Side-chain substitutions in a nanobody designed against ribosomal protein eL30

The target is the archaeal large ribosomal subunit protein eL30.

Target sequence: MDMDRALKIAMRTGKVLLGAKEAIKSIKRGQAKVVVVASNCPSWIKEKLEGVKVIEYDGLNTELGPACGKPFAVSVLTIVDPGESGLVKGKEG

Starting nanobody, numbered sequentially along the chain: QVQLVESGGGPVEAGGSLRLSCAASGRTSSIDAMAWFRQAPGKEREFLSVLIEDLNFTSIADSVKGRFTMSRDPAKITVYLQMNGLKPEDTAVYYCAASRRSRYLRYTSPSQYDDWGQGTQVTVSS

Folding the sequences together gives this model.
């Protein structure tokens, strides 16, 4: 399944948080399963995303937003519940 | 350590198809992602596609989208690259690569990959 399609399914059927602040909070609460960052995500944000798997999307924040079905730029998104997307196979890591 | 062996390369006429295979052996449980790259004469290695083990999907480079498809054996020890509509510009050595488990994965970067196959030559004649 293409990543853009999987992200849209997770947005619809699961729980996805947008933004660096929400990502950091969800990591502290142990809720974050995986974090996806845009290729132009600032390094100071990425440094705060410890304790979770991070995947760098092959695209700018202006591409990641539409990839997850939003009309605005997204630098960081967090999968809390993948829903029906298959994005996370369920092992803690 | 993981050993990767590519196969399925060779000469093919323009418009033709090839299916490349990459068999992984060794400590395969440590693999986080498997990818295909290619290197044409005089050029840098180009990312083609990736399969991320914990995420049940693939990403494919825009340059080959619609023509190349990455897949895997259900047993998860072999990955494939199906190449259709081949062009002379696709002539290159094709490499399979594996990344070990990490917390940060930049899958388009060759430096992210710990283990590489020896490559298989694909030559597309016009």
């Amino acid at each position: 399944m293409d990543m853009d399609r999987a992200l849209k399914i997770a947005m619809r059927t699961g729980k996805v948080l947008l933004g660096a602040k929400e990502a950091i909070k969800s990591i502290k609460r142990g809720q974050a399963k995986v974090v996806v960052v845009a290729s132009n995500c600032p390094s100071w944000i990425k440094e705060k995303l410890e304790g979770v798997k991070v995947i760098e999307y092959d695209g700018l924040n202006t591409e990641l937003g539409p990839a997850c079905g939003k009309p605005f730029a997204v630098s960081v998104l967090t999968i809390v519940d993948p829903g029906e997307s298959g994005l996370v196979k369920g092992k803690e890591g | 350590q993981v050993q990767l062996v590519e196969s399925g390369g060779g000469p093919v006429e323009a418009g033709g198809s090839l299916r490349l295979s990459c068999a992984a052996s060794g400590r395969t449980s440590s693999i986080d992602a498997m990818a295909w790259f290619r290197q044409a004469p005089g050029k840098e290695r180009e990312f083609l596609s990736v399969l991320i083990e914990d995420l049940n999907f693939t990403s494919i480079a825009d340059s080959v989208k619609g023509r190349f498809t990455m897949s895997r054996d259900p047993a998860k020890i072999t990955v494939y690259l199906q190449m259709n509509g081949l062009k002379p510009e696709d002539t290159a050595v094709y490499y399979c690569a594996a990344s070990r488990r990490s917390r940060y994965l930049r899958y388009t970067s060759p430096s992210q990959y710990d283990d590489w196959g020896q490559g298989t030559q694909v030559t597309v004649s016009s």

All structures and effects described here come from computation, and none has been measured in an experiment.

The first candidate makes the substitution L55D in CDR2 of the nanobody, where Leu55 rests against Ile55, Leu87 and Val88 of the target. The change is predicted to weaken binding greatly, and the starting sequence remains the best design so far. No reliable arrangement of the complex emerges, probably because a charged carboxylate is costly to bury among aliphatic side chains that cannot replace its water.

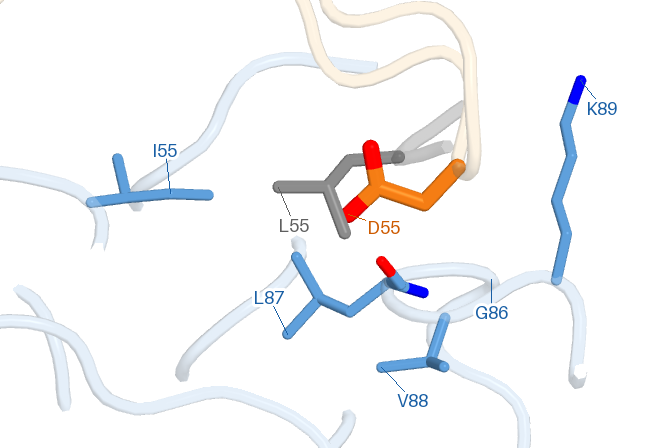
L55D laid onto the earlier design's pose near target Ile55, Leu87 and Val88, with the old side chain in gray, the new one in orange and target residues in blue. The close-ups each come from a single predicted structure, whose polar contacts are dashed; the description keeps to bonds found in a majority of the models.

In CDR3, Y107D replaces a tyrosine that lies against target Ile55 and Asp58 and hydrogen bonds to the Asp58 backbone. The calculation strongly disfavors this candidate, and it is set aside. Its position on the target is uncertain, but aspartate would plausibly give up the ring's packing while bringing negative charge toward Asp58.

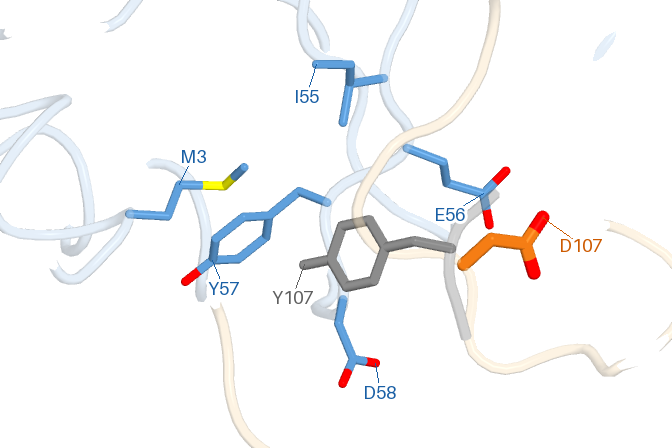
Y107D laid onto the earlier design's pose, with target Ile55, Tyr57 and Asp58.

L105G removes the side chain of a CDR3 residue whose main chain hydrogen bonds to that of target Val54 and Glu56. Affinity is expected to fall sharply, so Leu105 stays. The model cannot place this nanobody with confidence. Glycine can form the same backbone bonds, which suggests that leucine helps hold the loop in the shape needed to pair with the target strand.

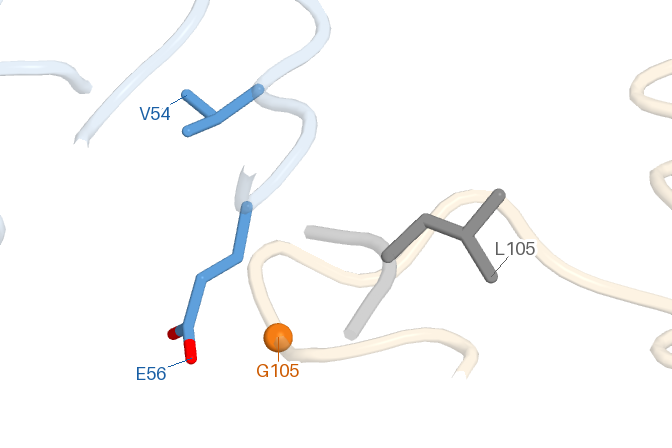
L105G laid onto the earlier design's pose, with target Val54 and Glu56.

Further along CDR3, T108L alters a threonine that sits against target Asp58. This is computed to be unfavorable and is not kept. Leucine still touches Asp58, but nanobody Tyr107 no longer packs against that residue and nanobody Phe57 loses target Met1. A larger, nonpolar side chain may fit poorly beside the acid and shift its neighbors.

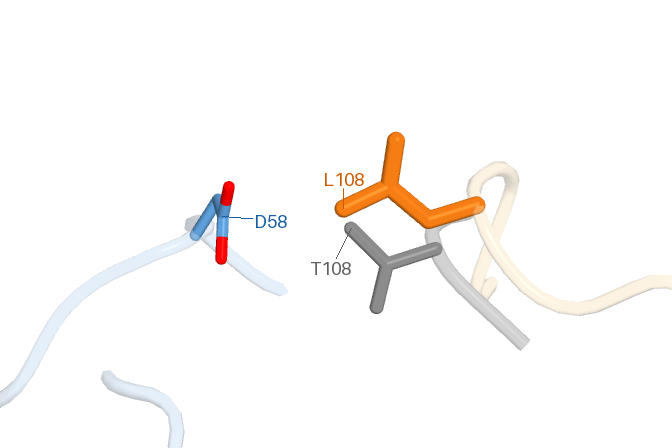
T108L beside target Asp58.

T108P puts proline in place of the same threonine next to target Asp58. It too is expected to hurt, leaving the starting design in place. The Asp58 contact survives, while nanobody Phe57 again parts from target Met1. Both replacements lack threonine's hydroxyl and alter its shape, so a small polar residue may suit this site, although the contacts do not settle the cause.

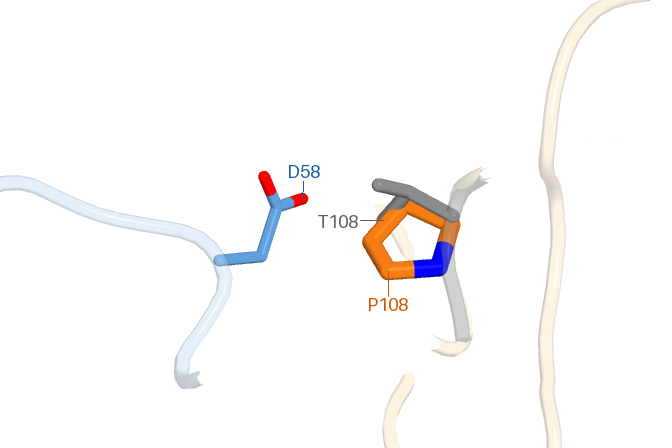
T108P beside target Asp58.

Back in CDR2, F57R exchanges a phenylalanine that contacts target Met1, Met3 and Leu87. The substitution is predicted to strengthen binding, and this candidate becomes the best design so far. Arginine keeps those contacts, reaches target Ala6 and hydrogen bonds to the backbone of target Ser85. Nearby, nanobody Asp54 trades its backbone bond with target Lys89 for a salt bridge to Lys53, nanobody Leu55 exchanges target Val88 for Met3, and nanobody Asn56 loses its backbone bond to target Gly86. A flexible chain may fit this nonpolar patch more easily than a rigid ring, though so much rearrangement obscures the cause.

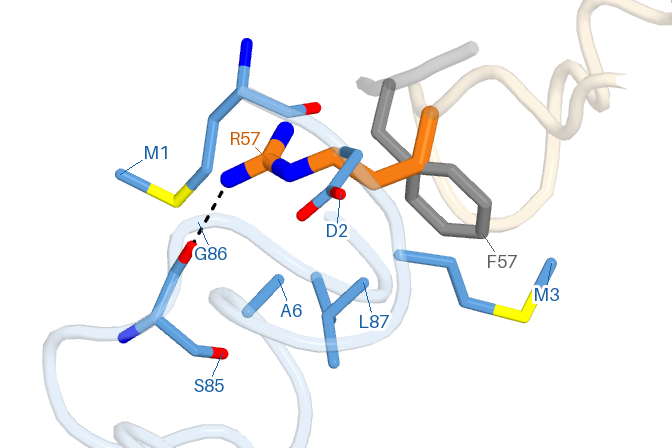
F57R with target Met1, Met3, Ala6, Ser85 and Leu87.

R57L then replaces that arginine, with its contacts to target Met1, Met3, Ala6, Ser85 and Leu87. A large enhancement of affinity is expected, and the design with Leu57 is carried forward as the best so far. Leucine touches only Met3 and Leu87, and the salt bridge from nanobody Asp54 disappears, as does the contact between nanobody Leu55 and target Met3. However, nanobody Asn56 and Thr58 now form backbone hydrogen bonds with target Met1. A compact aliphatic side chain likely fills the patch without burying a charge and lets CDR2 settle against the target's N terminus, so fit appears to matter more than reach.

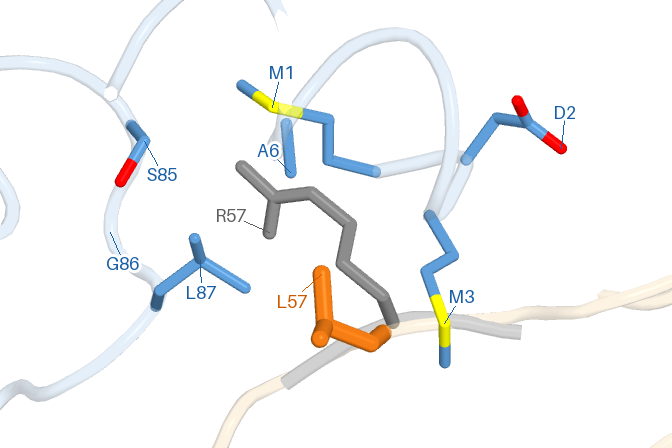
R57L with target Met1, Met3, Ala6, Ser85 and Leu87.

The next candidate carries Y104D in CDR3. Tyr104 lies against target Val37, Lys46, Val54 and Glu56, and hydrogen bonds to Glu56. The substitution is computed to be highly unfavorable and is dropped. No dependable model of the complex results. Aspartate is probably too short to cover the valines, and its charge could repel Glu56 despite the neighboring lysine.

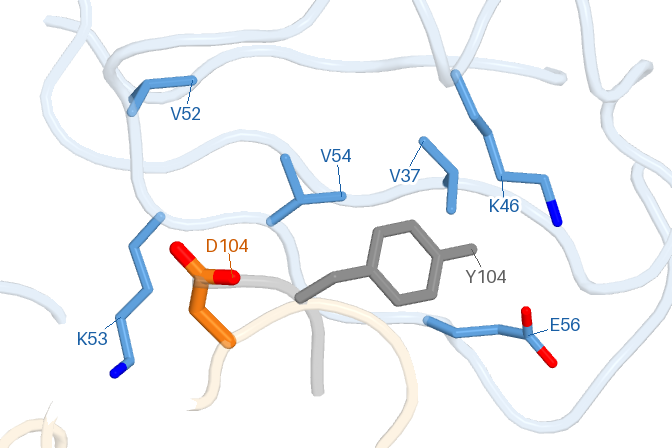
Y104D with target Val37, Lys46, Val54 and Glu56.

With L105R, a long cationic side chain replaces the leucine whose backbone pairs with target Val54 and Glu56. Binding is predicted to weaken greatly, and leucine is retained. The docking is again uncertain. Target Lys53 is close enough that repulsion could contribute, but the result with glycine suggests that losing leucine is damaging in itself.

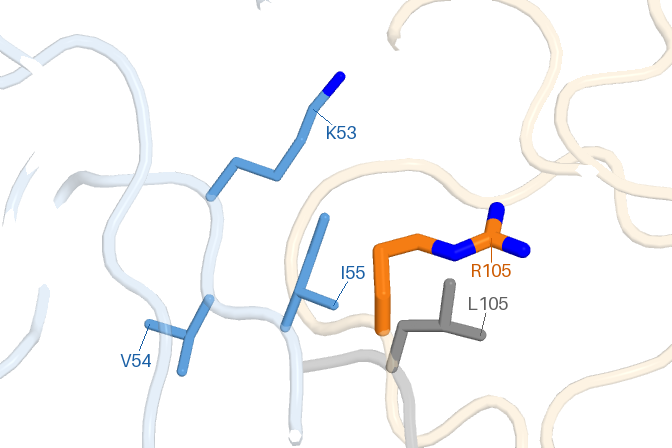
L105R with target Lys53, Val54 and Ile55.

Y104F removes only the hydroxyl from the tyrosine that contacts target Val37, Lys46 and Val54 and hydrogen bonds to Glu56. This is expected to reduce affinity, so the best design so far is unchanged. The ring still meets Lys46, Val54 and Glu56, but the hydrogen bond and the Val37 contact are gone. The hydroxyl therefore seems to contribute, perhaps by fixing the ring's position as well as by bonding to the carboxylate.

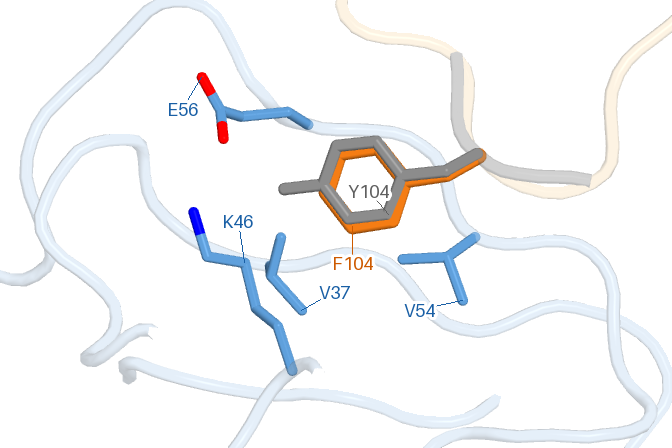
Y104F with target Val37, Lys46, Val54 and Glu56.

In CDR2, T58Y enlarges a residue that bonds through its main chain to the backbone of target Met1 and Met3. The calculation finds essentially no difference, and Thr58 is kept. Tyrosine preserves those bonds and adds no contact, which suggests that this position works mainly through its backbone.

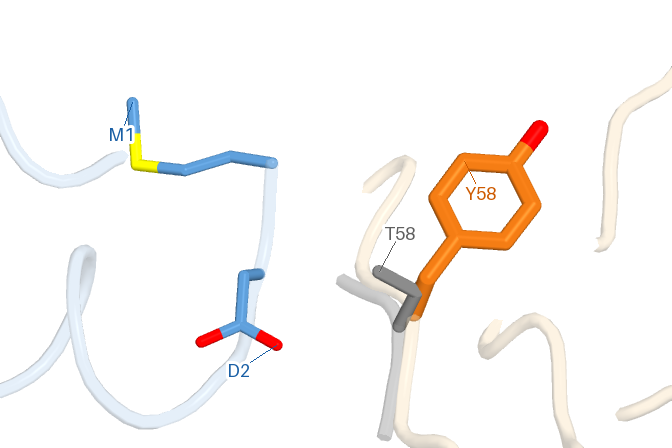
T58Y with target Met1 and Asp2.

Y104L puts a branched aliphatic residue in place of the tyrosine that spans target Val37, Lys46, Val54 and Glu56. The change is expected to hurt badly and is not adopted. The model finds no convincing way to seat this nanobody. Hydrophobicity alone appears insufficient here, since leucine lacks the reach, the flat face and the hydroxyl of tyrosine.

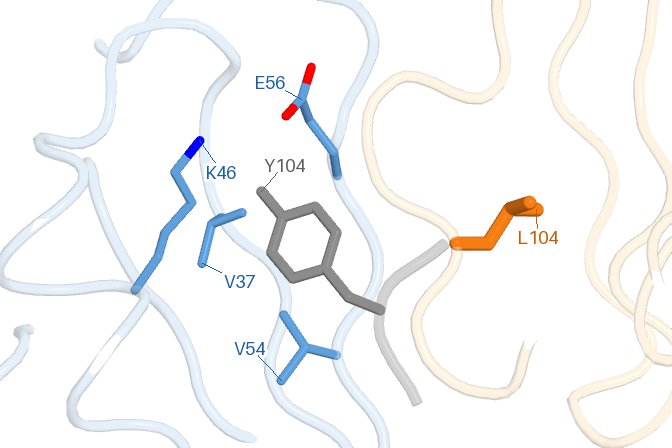
Y104L with target Val37, Lys46, Val54 and Glu56.

S59I changes a CDR2 serine that has no consistent contact with the target. It is strongly disfavored by the calculation, and serine stays. Isoleucine only grazes target Met3, while nanobody Asn56 and Thr58 lose their backbone bonds to the target's N terminus. New contacts appear, from nanobody Leu55 to target Val34 and through a salt bridge from nanobody Lys65 to target Asp2, but they evidently do not compensate. The added bulk probably pushes CDR2 out of alignment.

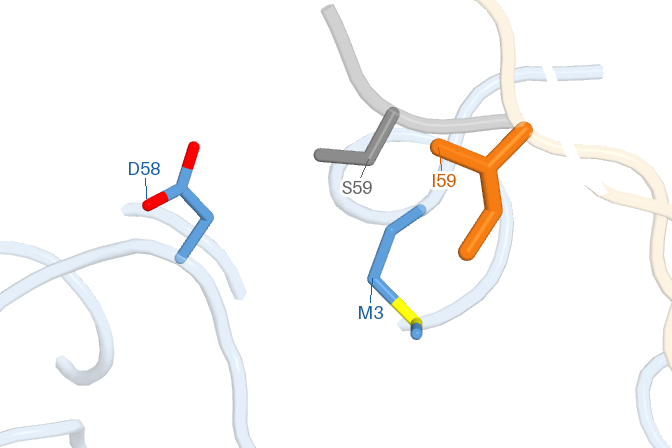
S59I with target Met3 and Asp58.

In CDR3, S102D replaces a serine that makes a backbone hydrogen bond to target Lys53. Affinity is expected to drop steeply, and the candidate is discarded. Aspartate scarcely reaches Lys53 and the hydrogen bond is lost, with the lysine forming a salt bridge to nanobody Asp54 instead. The new charge may disturb the loop without finding a partner, so a nearby lysine is no guarantee that an acid will fit.

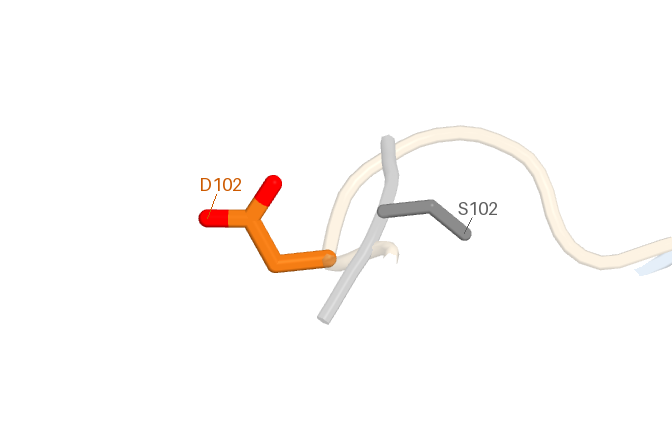
S102D, with no target residue close enough to be drawn.

L105Y introduces an aromatic ring at the leucine that pairs its backbone with target Val54 and Glu56. The calculation marks this as very unfavorable, so it is not carried forward. The pairing persists and tyrosine adds packing against target Lys53 and Ile55, but nanobody Ser102 loses its bond to Lys53, which forms a salt bridge with nanobody Asp54. The ring may crowd a space that leucine fits, at a cost exceeding the value of its new contacts.

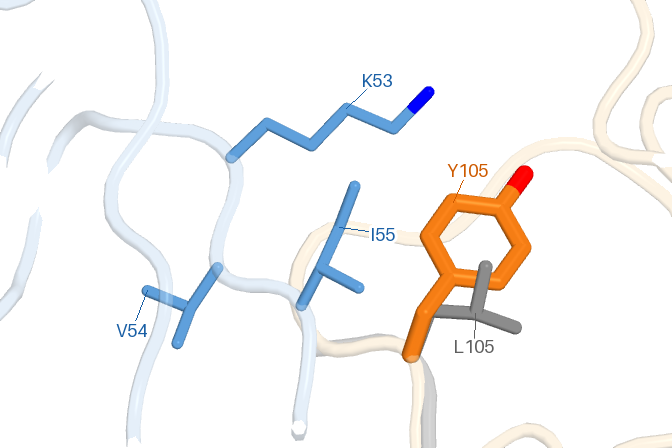
L105Y with target Lys53, Val54 and Ile55.

L105I swaps the same leucine, bonded through its backbone to target Val54 and Glu56, for its isomer. This is predicted to weaken binding substantially, and Leu105 is again retained. Isoleucine keeps the backbone bonds and touches target Lys53, while nanobody Leu55 loses target Leu87. The contacts hardly explain so large an effect. Taken with glycine, arginine and tyrosine, the result suggests that leucine's particular shape supports the binding conformation of the nanobody.

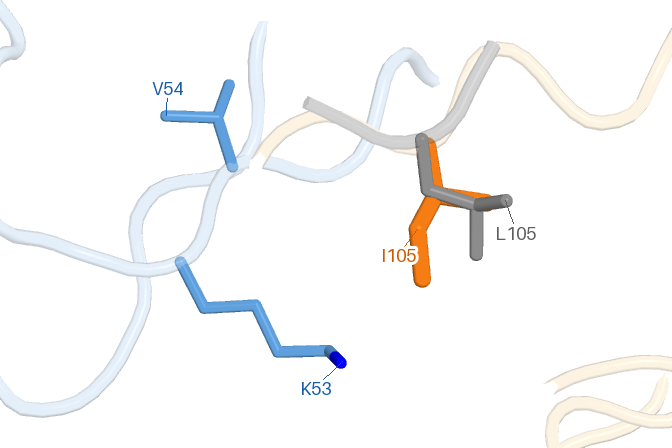
L105I with target Lys53 and Val54.

Y107W enlarges a CDR3 ring that, in the best design so far, contacts target Met3, Ile55, Tyr57 and Asp58 and hydrogen bonds to the Asp58 backbone. The calculation weighs heavily against it, and tyrosine stays. No trustworthy placement is obtained. The indole may be too broad for the site and cannot put a donor where the hydroxyl sits. Like aspartate, it probably misses tyrosine's combination of fit and hydrogen bonding.

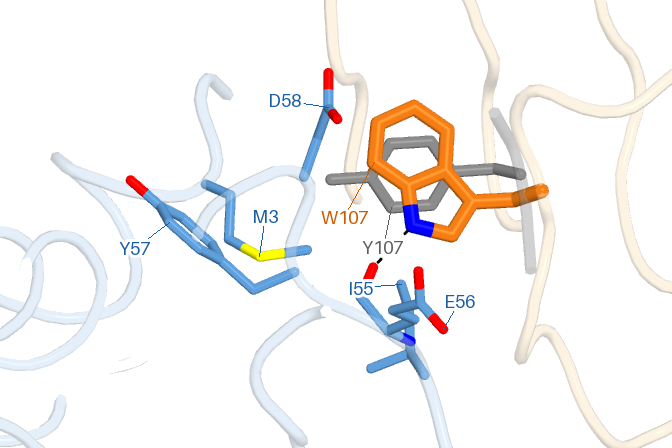
Y107W with target Met3, Ile55, Tyr57 and Asp58.

Y104M offers a flexible, nonpolar chain in place of the tyrosine that touches target Val37, Lys46 and Val54 and bonds to Glu56. It is expected to reduce affinity, though less severely than leucine or aspartate, and is not kept. Methionine retains Lys46 and Val54 but loses Val37 and Glu56, and nanobody Leu57 separates from target Met3. Its length may let it cover part of the ring's footprint, as phenylalanine does, without supplying the hydrogen bond.

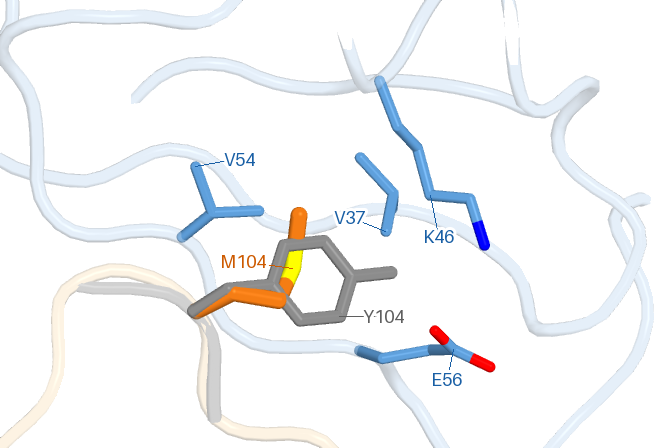
Y104M with target Val37, Lys46, Val54 and Glu56.

The best design overall differs from the start only by F57L, reached by way of arginine. It is predicted to bind far more strongly than the starting nanobody, and its interface is modelled with confidence.

Final sequence: QVQLVESGGGPVEAGGSLRLSCAASGRTSSIDAMAWFRQAPGKEREFLSVLIEDLNLTSIADSVKGRFTMSRDPAKITVYLQMNGLKPEDTAVYYCAASRRSRYLRYTSPSQYDDWGQGTQVTVSS

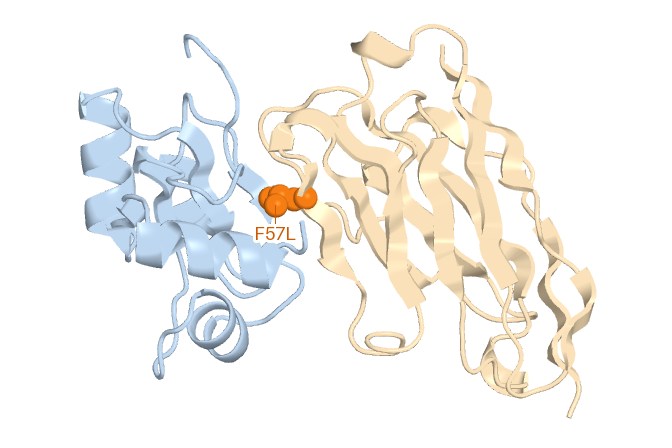
The whole final complex, with the target in pale blue, the nanobody in pale orange and the substituted Leu57 side chain as orange spheres.

The predictions favor a binder that pairs its backbone with the target in two regions, with CDR3 along the strand from Val54 to Glu56 and CDR2 along the N terminus. In CDR3, they favor tyrosine at position 104, covering target Val37, Lys46 and Val54 while bonding to Glu56, and at position 107, lying against target Met3, Ile55 and Tyr57 while bonding to the Asp58 backbone. Leucine is preferred at position 105 over every alternative tried. In CDR2, the nonpolar surface around target Met3, Leu87 and Val88 is best served by leucines at positions 55 and 57, whereas position 58 accepts either threonine or tyrosine. Salt bridges from nanobody Asp32 to target Lys53 and from nanobody Arg106 to target Glu56 accompany these contacts, although their contributions are untested.

The calculations also favor keeping the small polar residues Ser59, Ser102 and Thr108 of the nanobody. They argue against aspartate at positions 55, 102, 104 and 107, against replacing either interface tyrosine even with another aromatic residue, and against added bulk that gains a contact while disturbing the backbone hydrogen bonds.